Mutations in a minibinder against an Acb2/Tad1 hairpin domain-containing protein

The target is an Acb2/Tad1 hairpin domain-containing protein: MENQHQKIKGYRDLSQEELDLMNEIKKQGQVLEDLVKKLRERGNSQFIEAKNHGVETEDWSENHRLLQARPLRWINIAEDHLQQGLMALTRAVAQPTTF

The starting binder is: GEGERQAFIEWLRRYAREQAALPDPDEDLLHIIDDTEAAAENKAEPGLRFIAAALLERSERPAARRLYEELEAYLRTL

Co-folded model of the target and the binder:
């Protein structure tokens, strides 16, 4: 069995507690990723359904509401911020001393 | 007229393909192009004018401005 530590410059060996915290961050990251995916799929479906409703009924009100609310824009903003937050949490555990 | 409408629809289809082929496609813009095509196909002029207003609010993005300019040009033929 290999007893190798993969060392990254500026990083120290992690305790078991710190490894467990890193795994918890990864688990929560996956939960958040799945949520973002669900919301993106919902937003995409809403746009398609609103367009089809407008074509079928000449009622474009939901289409216009979605154009103003911009749910996909907000989902993209949220995804970027959540990724940055998860990276910061990882850094808080690993505590590197480099920039 | 009908000639301008069909030319605009053909332009929209090409533009959608170009935008979808980019490495990081703007899904918001792709939906707007799709909405614009559907509204043009169904002669829904009030819908097209609403889309133009929504695009104007996005005009800081070159790709949205390009769509706005083409849509406005088409609307001037009506």
């Amino acid at each position: 069995m290999e007893n190798q530590h993969q060392k990254i410059k500026g990083y120290r060996d992690l305790s078991q507690e710190e490894l467990d915290l890193m795994n918890e961050i990864k688990k929560q990251g996956q939960v958040l990723e799945d949520l973002v995916k669900k919301l993106r799929e919902r937003g995409n479906s809403q746009f398609i359904e609103a367009k089809n409703h407008g074509v079928e009924t000449e009622d474009w009100s939901e289409n216009h509401r979605l154009l103003q609310a911009r749910p996909l824009r907000w989902i993209n903003i949220a995804e970027d911020h959540l990724q940055q937050g998860l990276m910061a949490l990882t850094r808080a555990v690993a505590q590197p001393t480099t920039f | 007229g009908e000639g301008e409408r069909q030319a605009f629809i053909e332009w929209l289809r090409r533009y959608a393909r170009e935008q979808a082929a980019l490495p990081d496609p703007d899904e918001d813009l792709l939906h707007i192009i799709d909405d614009t095509e559907a509204a043009a196909e169904n002669k829904a002029e009030p819908g097209l004018r609403f889309i133009a207003a929504a695009l104007l609010e996005r005009s800081e993005r070159p790709a949205a401005r390009r769509l706005y300019e083409e849509l406005e040009a088409y609307l001037r033929t009506l």

All structures and outcomes here are computed rather than measured, so they are plausible but untested predictions.

Q: What does D28N+D35E+N42T, in the binder's second helix, do to the starting design?

A: Predicted binding is far weaker. Originally, D28 forms a salt bridge with target R70, D35 hydrogen-bonds to target N63, and N42 grazes target V55. The mutant has no reliable bound position. Losing the charge at 28 may matter, but the three effects cannot be separated. The starting design remains the incumbent, the best so far.

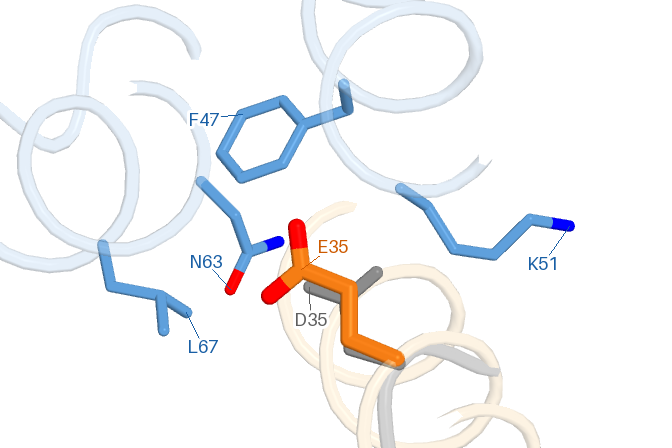
D35E overlaid on the earlier pose, with the old side chain gray, the new one orange, and target F47, K51, N63 and L67 blue. The close-ups each come from a single predicted structure, whose polar contacts are dashed; a bond that most other predictions lack is treated as absent in the text.

Q: How does N42K fare on its own?

A: It is predicted to strengthen binding, and this mutant becomes the incumbent. Where N42 brushed target V55, K42 has no steady partner, so direct contact does not explain the gain. Elsewhere, binder D26 gains a hydrogen bond to target N76, and D28 settles against target L72 and R73. Binder A38 leaves target K51, while binder R58 loses both its hydrogen bond to the target's L67 backbone and its close approach to the like-charged R70.

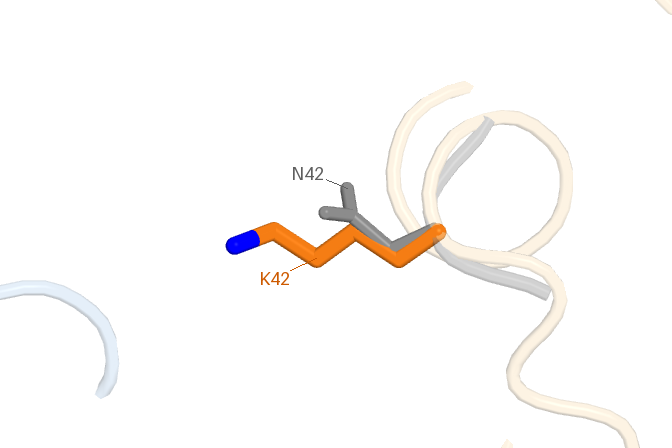
N42K, with the old binder overlaid on the new pose and no target residue near enough to draw.

Q: What happens with F50R, in the binder's third helix?

A: The predicted effect is strongly negative. F50 lies against target H64, L67 and Q68, and with arginine no convincing complex emerges. A flexible, charged side chain is probably a poor cover for the nonpolar leucine there.

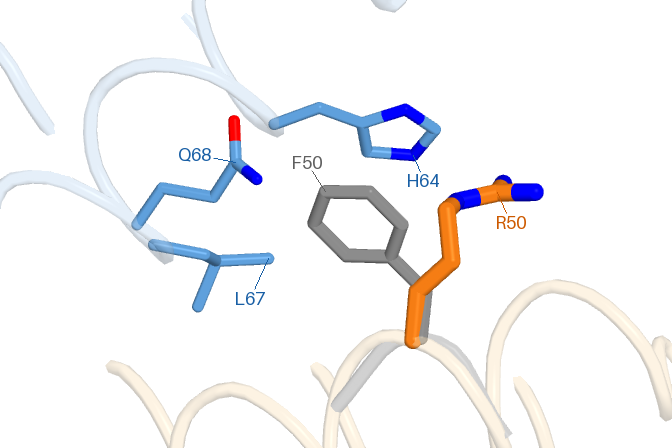
F50R on the earlier pose, beside target H64, L67 and Q68.

Q: And L55I, in the same helix?

A: It is predicted to diminish binding sharply. L55 only skims target R70, yet the mutant cannot be placed with confidence. The contacts do not explain this, though isoleucine branches close to the backbone and might disturb the binder's own helix or packing.

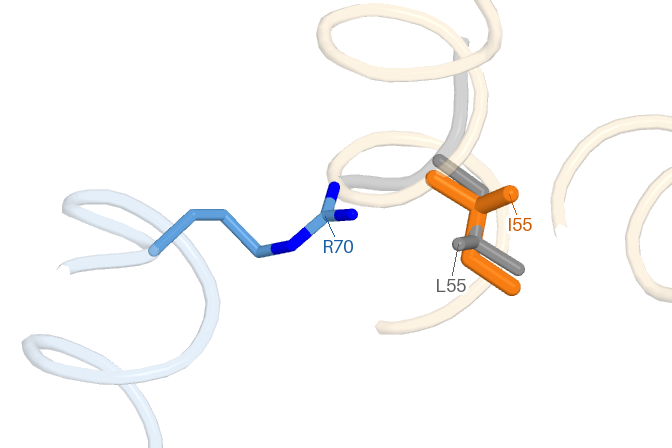
L55I on the earlier pose, beside target R70.

Q: Back in the second helix, what does D28Q do?

A: Predicted binding is much weaker. The incumbent's D28 rests against target R70, L72 and R73 and forms a salt bridge with R70, whereas the mutant finds no settled position. Glutamine can hydrogen-bond but is neutral, which suggests that this arginine-rich patch wants a negative charge.

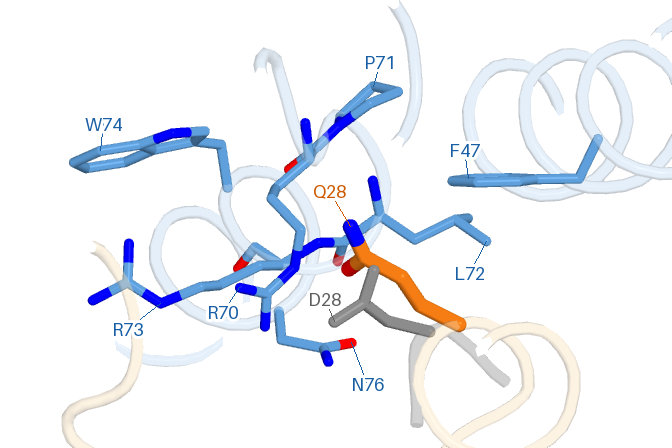
D28Q on the earlier pose, with target residues including R70, L72 and R73.

Q: How does A38Y, further along that helix, compare with the incumbent?

A: It is predicted to weaken binding greatly. A38 sits just within reach of target K51, and with tyrosine the binder's placement becomes uncertain. There may be room for a methyl group here but not for an aromatic ring.

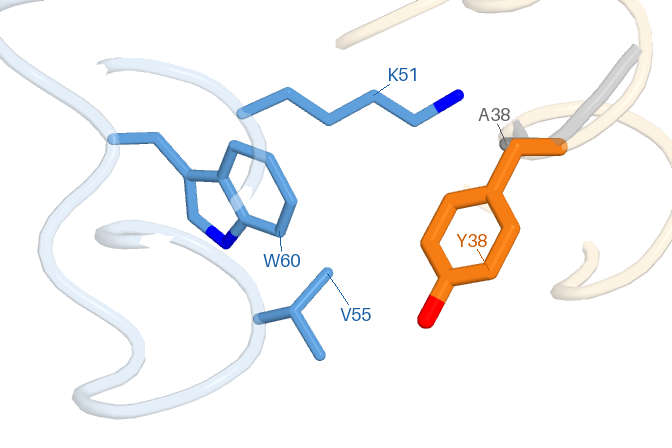
A38Y on the earlier pose, near target K51, V55 and W60.

Q: What about D28S?

A: The predicted effect is heavily negative. Serine cannot reproduce the aspartate's salt bridge with target R70, and no dependable complex results. A small neutral residue now fares as poorly as a larger one, which points toward charge as the missing property.

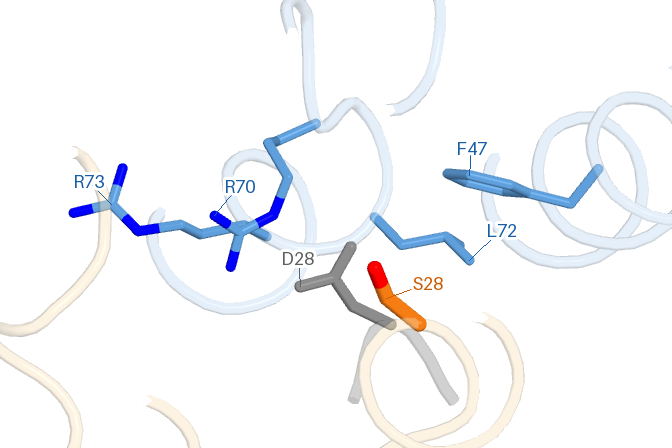
D28S on the earlier pose, among target F47, R70, L72 and R73.

Q: What follows from E27A+A38W+L55W, across the second and third helices?

A: Predicted binding is far weaker. All three original residues make only glancing contacts: E27 with target R40, N44 and L72, A38 with target K51, and L55 with target R70. The mutant has no clear binding mode. The tryptophans may crowd their surroundings, or the lost acid may matter, but no single mutation can be blamed.

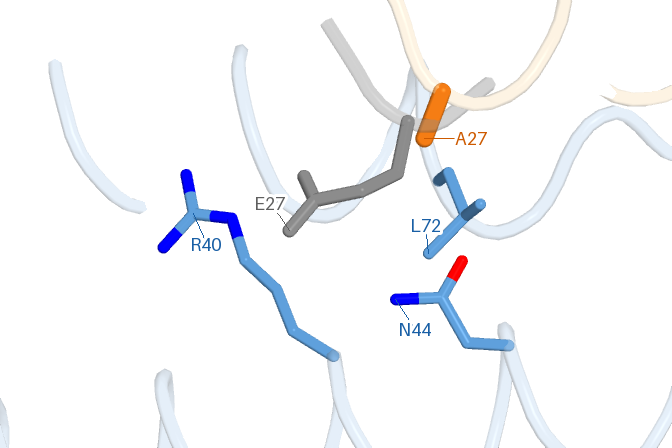
E27A, with target R40, N44 and L72.

Q: Where does F50L+I51T+S59Y, in the third helix and the following loop, rank?

A: It is predicted to diminish binding severely. It removes the ring that meets target H64, L67 and Q68, puts a polar group where I51 grazes target L67, and adds bulk where S59 brushes target R73. No trustworthy arrangement remains. Losing the ring is a plausible cause, though it is not isolated here.

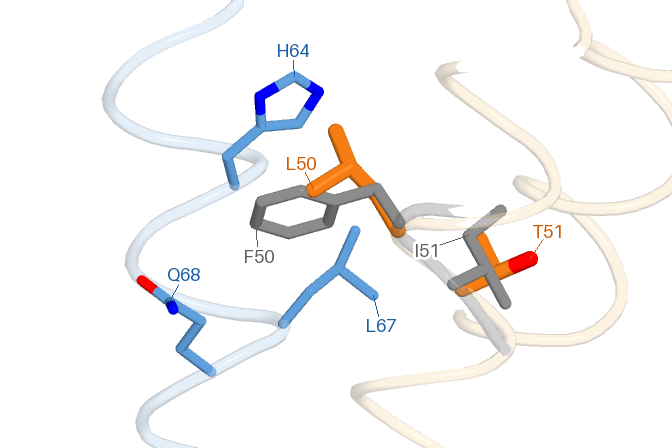
F50L+I51T on the earlier pose, facing target H64, L67 and Q68.

Q: What is the effect of H31Y, in the second helix?

A: Predicted binding is much weaker. H31 hydrogen-bonds to target N44 while leaning on target F47 and I48, and the mutant cannot be reliably positioned. Tyrosine keeps an aromatic ring, but its polar group lies farther out, probably too far to serve both roles.

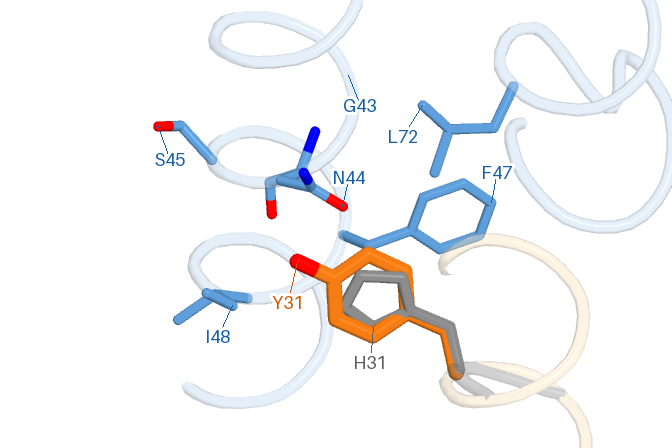
H31Y on the earlier pose, with target residues including N44, F47 and I48.

Q: And H31R at the same position?

A: This too is predicted to weaken binding greatly. No well-defined interface replaces histidine's contacts with target N44, F47 and I48. Arginine donates hydrogen bonds readily, so the two substitutions together suggest that histidine's compact shape is what fits.

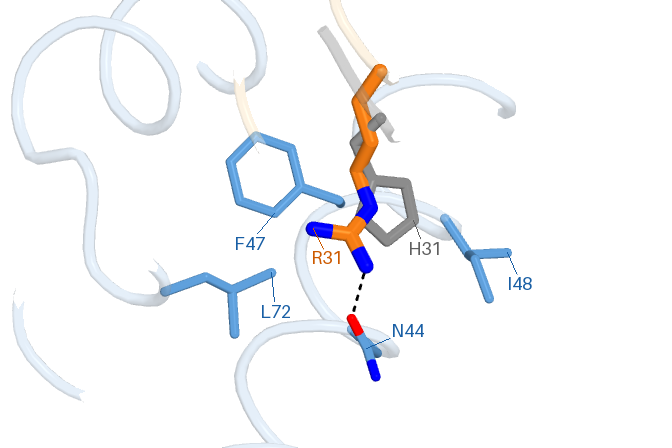
H31R, with target N44, F47, I48 and L72.

Q: How does the binder respond to D28E+I32W+R61H?

A: The predicted effect is strongly negative. In the incumbent's second helix, D28 pairs with target R70 and I32 rests on that same arginine, while binder R61, in a loop, skims target N76. The mutant's bound position is unresolved. Glutamate preserves the charge and tryptophan adds considerable bulk, but this combination alone cannot show which mutation is responsible.

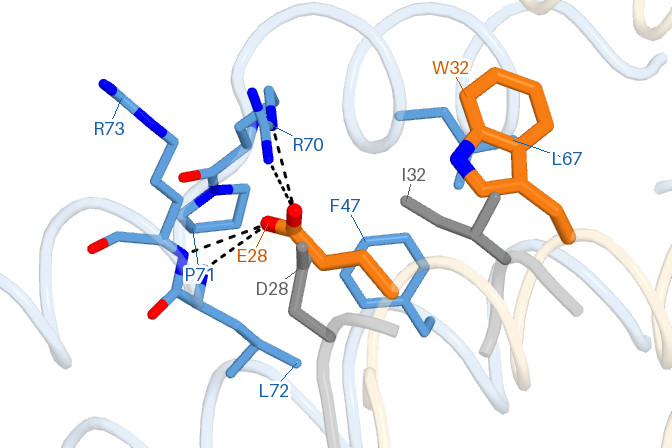
D28E+I32W, with target residues including L67, R70, L72 and R73.

Q: What does D28W+I51Y+E60Q do?

A: Predicted binding is far weaker. Two binder acids disappear: D28, salt-bridged to target R70, and the loop residue E60, bridged to target R70 and R73. Tyrosine also enlarges position 51, at the fringe of target L67. No credible complex appears, perhaps through lost charge pairing, crowding or both.

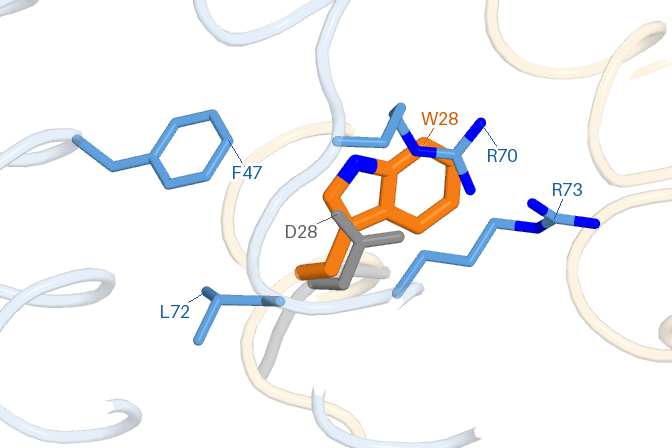
D28W on the earlier pose, among target F47, R70, L72 and R73.

Q: How does D28E fare on its own?

A: It is predicted to boost binding greatly, and it joins N42K in the new incumbent. E28 keeps the salt bridge with target R70 and the contact with L72, but no longer presses against R70 and R73. Binder I32 shifts from target R70 to L67, A38 returns to target K51, and R58 regains its hydrogen bond to the target's L67 backbone. The links from D26 to target N76 and from E60 to target R70 are lost.

One extra methylene group seems to preserve the charge pair while letting the helices seat better. The earlier loss with D28E+I32W+R61H therefore appears to depend on one or both of the other mutations.

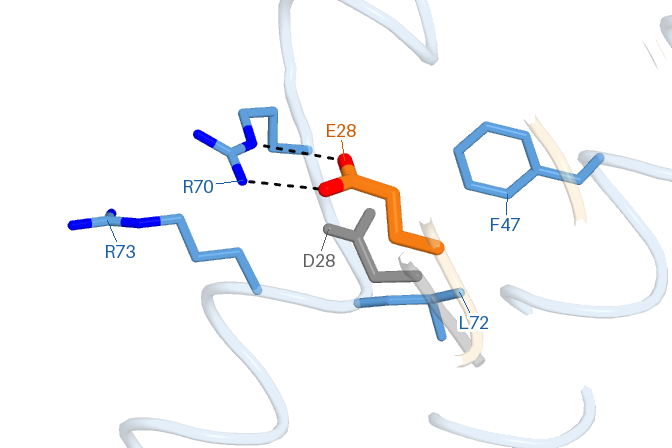
D28E, with target F47, R70, L72 and R73.

Q: What happens with R58W, in the third helix?

A: Predicted binding is weaker. R58 lies along target R70, despite their like charges, and hydrogen-bonds to the backbone of target L67. Tryptophan keeps the packing and removes the repulsion, but loses the hydrogen bond. That bond is apparently worth more than the repulsion costs.

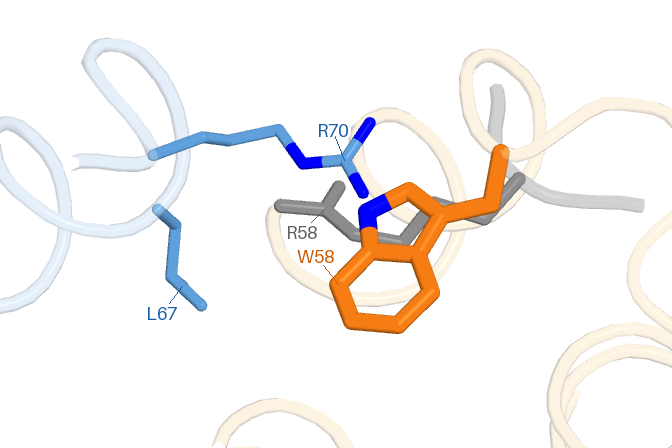
R58W, beside target L67 and R70.

Q: And E27W, early in the second helix?

A: It is predicted to diminish binding sharply. In this incumbent, E27 lies against target R40, forms a salt bridge with it and hydrogen-bonds to target N44. With tryptophan, the binder has no definite placement. A bulky, uncharged ring probably suits this polar site much less than an acid does.

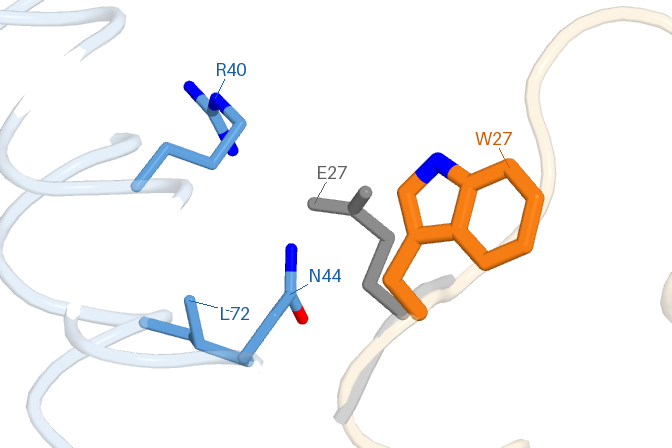
E27W on the earlier pose, near target R40, N44 and L72.

Q: What does F50S do in the third helix?

A: The predicted effect is severely negative. Serine offers little to replace phenylalanine's packing against target H64, L67 and Q68, and the modelled complex becomes unreliable. Every replacement tried here removes the aromatic ring, and all those mutants fare badly, suggesting that its broad nonpolar face matters.

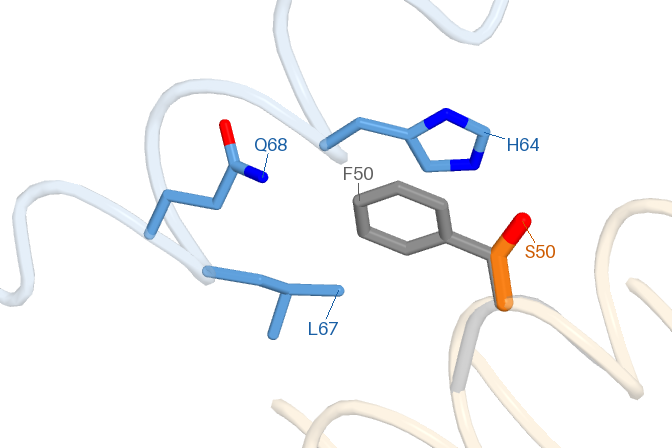
F50S on the earlier pose, facing target H64, L67 and Q68.

Q: How does E27D+D35M+G47P, across the second and third helices, compare with the incumbent?

A: Predicted binding is stronger, and all three mutations are kept. D27 gives up glutamate's bonds to target R40 and N44 and rests on target L72, so those bonds appear dispensable in this setting. M35 trades a hydrogen bond to target N63 for packing against target F47, N63 and L67. Where G47 grazed target H64, P47 lies on target W60. Binder A44 also reaches W60, binder F50 gains target W60 and N63 while leaving Q68, and E28 leaves target L72.

Broader nonpolar contact may outweigh the lost polar bonds, but no one mutation can take the credit.

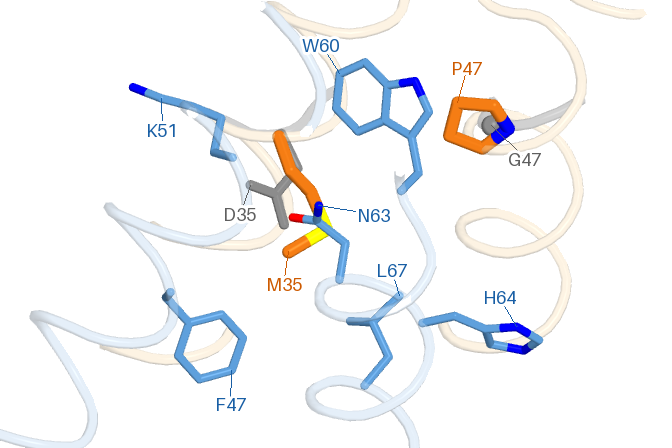
D35M+G47P, with target F47, K51, W60, N63, H64 and L67.

The best design overall carries E27D+D28E+D35M+N42K+G47P. Its modelled interface is well defined, and its predicted binding is far stronger than that of the start.

Its sequence is: GEGERQAFIEWLRRYAREQAALPDPDDELLHIIDMTEAAAEKKAEPPLRFIAAALLERSERPAARRLYEELEAYLRTL

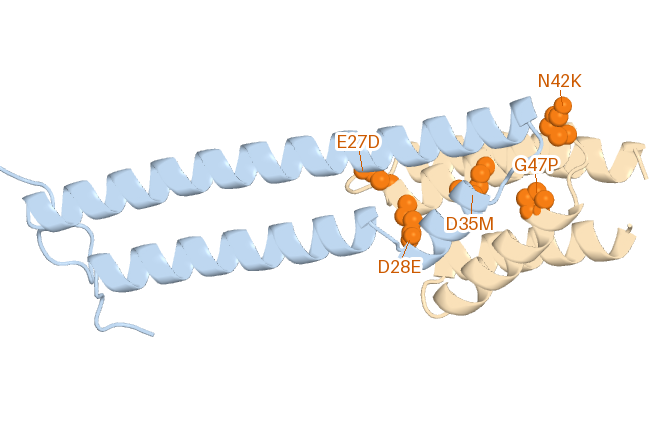
The final complex, with the target pale blue, the binder pale orange and side chains that differ from the start as orange spheres.

For this target, the predictions favor an acid at binder position 28 to pair with target R70, preferably glutamate. They favor histidine at 31 against target N44, F47 and I48, phenylalanine at 50 against target W60, N63, H64 and L67, and arginine at 58 to reach the target's L67 backbone. Around these, the best design places nonpolar I32, M35 and A54 on target L67, puts A39, A44 and P47 on target W60, and pairs D34 with target K51. Binder D27, M35 and P47 are supported only as a group. Lysine is favored over asparagine at 42, where it ends up against target V55, though the reason is unclear.

The predictions argue against neutral residues at binder position 28, larger side chains at 31, bulky rings at 27, 38 or 58, and loss of the ring at 50. Binder L55 is also best left alone, since even isoleucine is predicted to weaken binding greatly.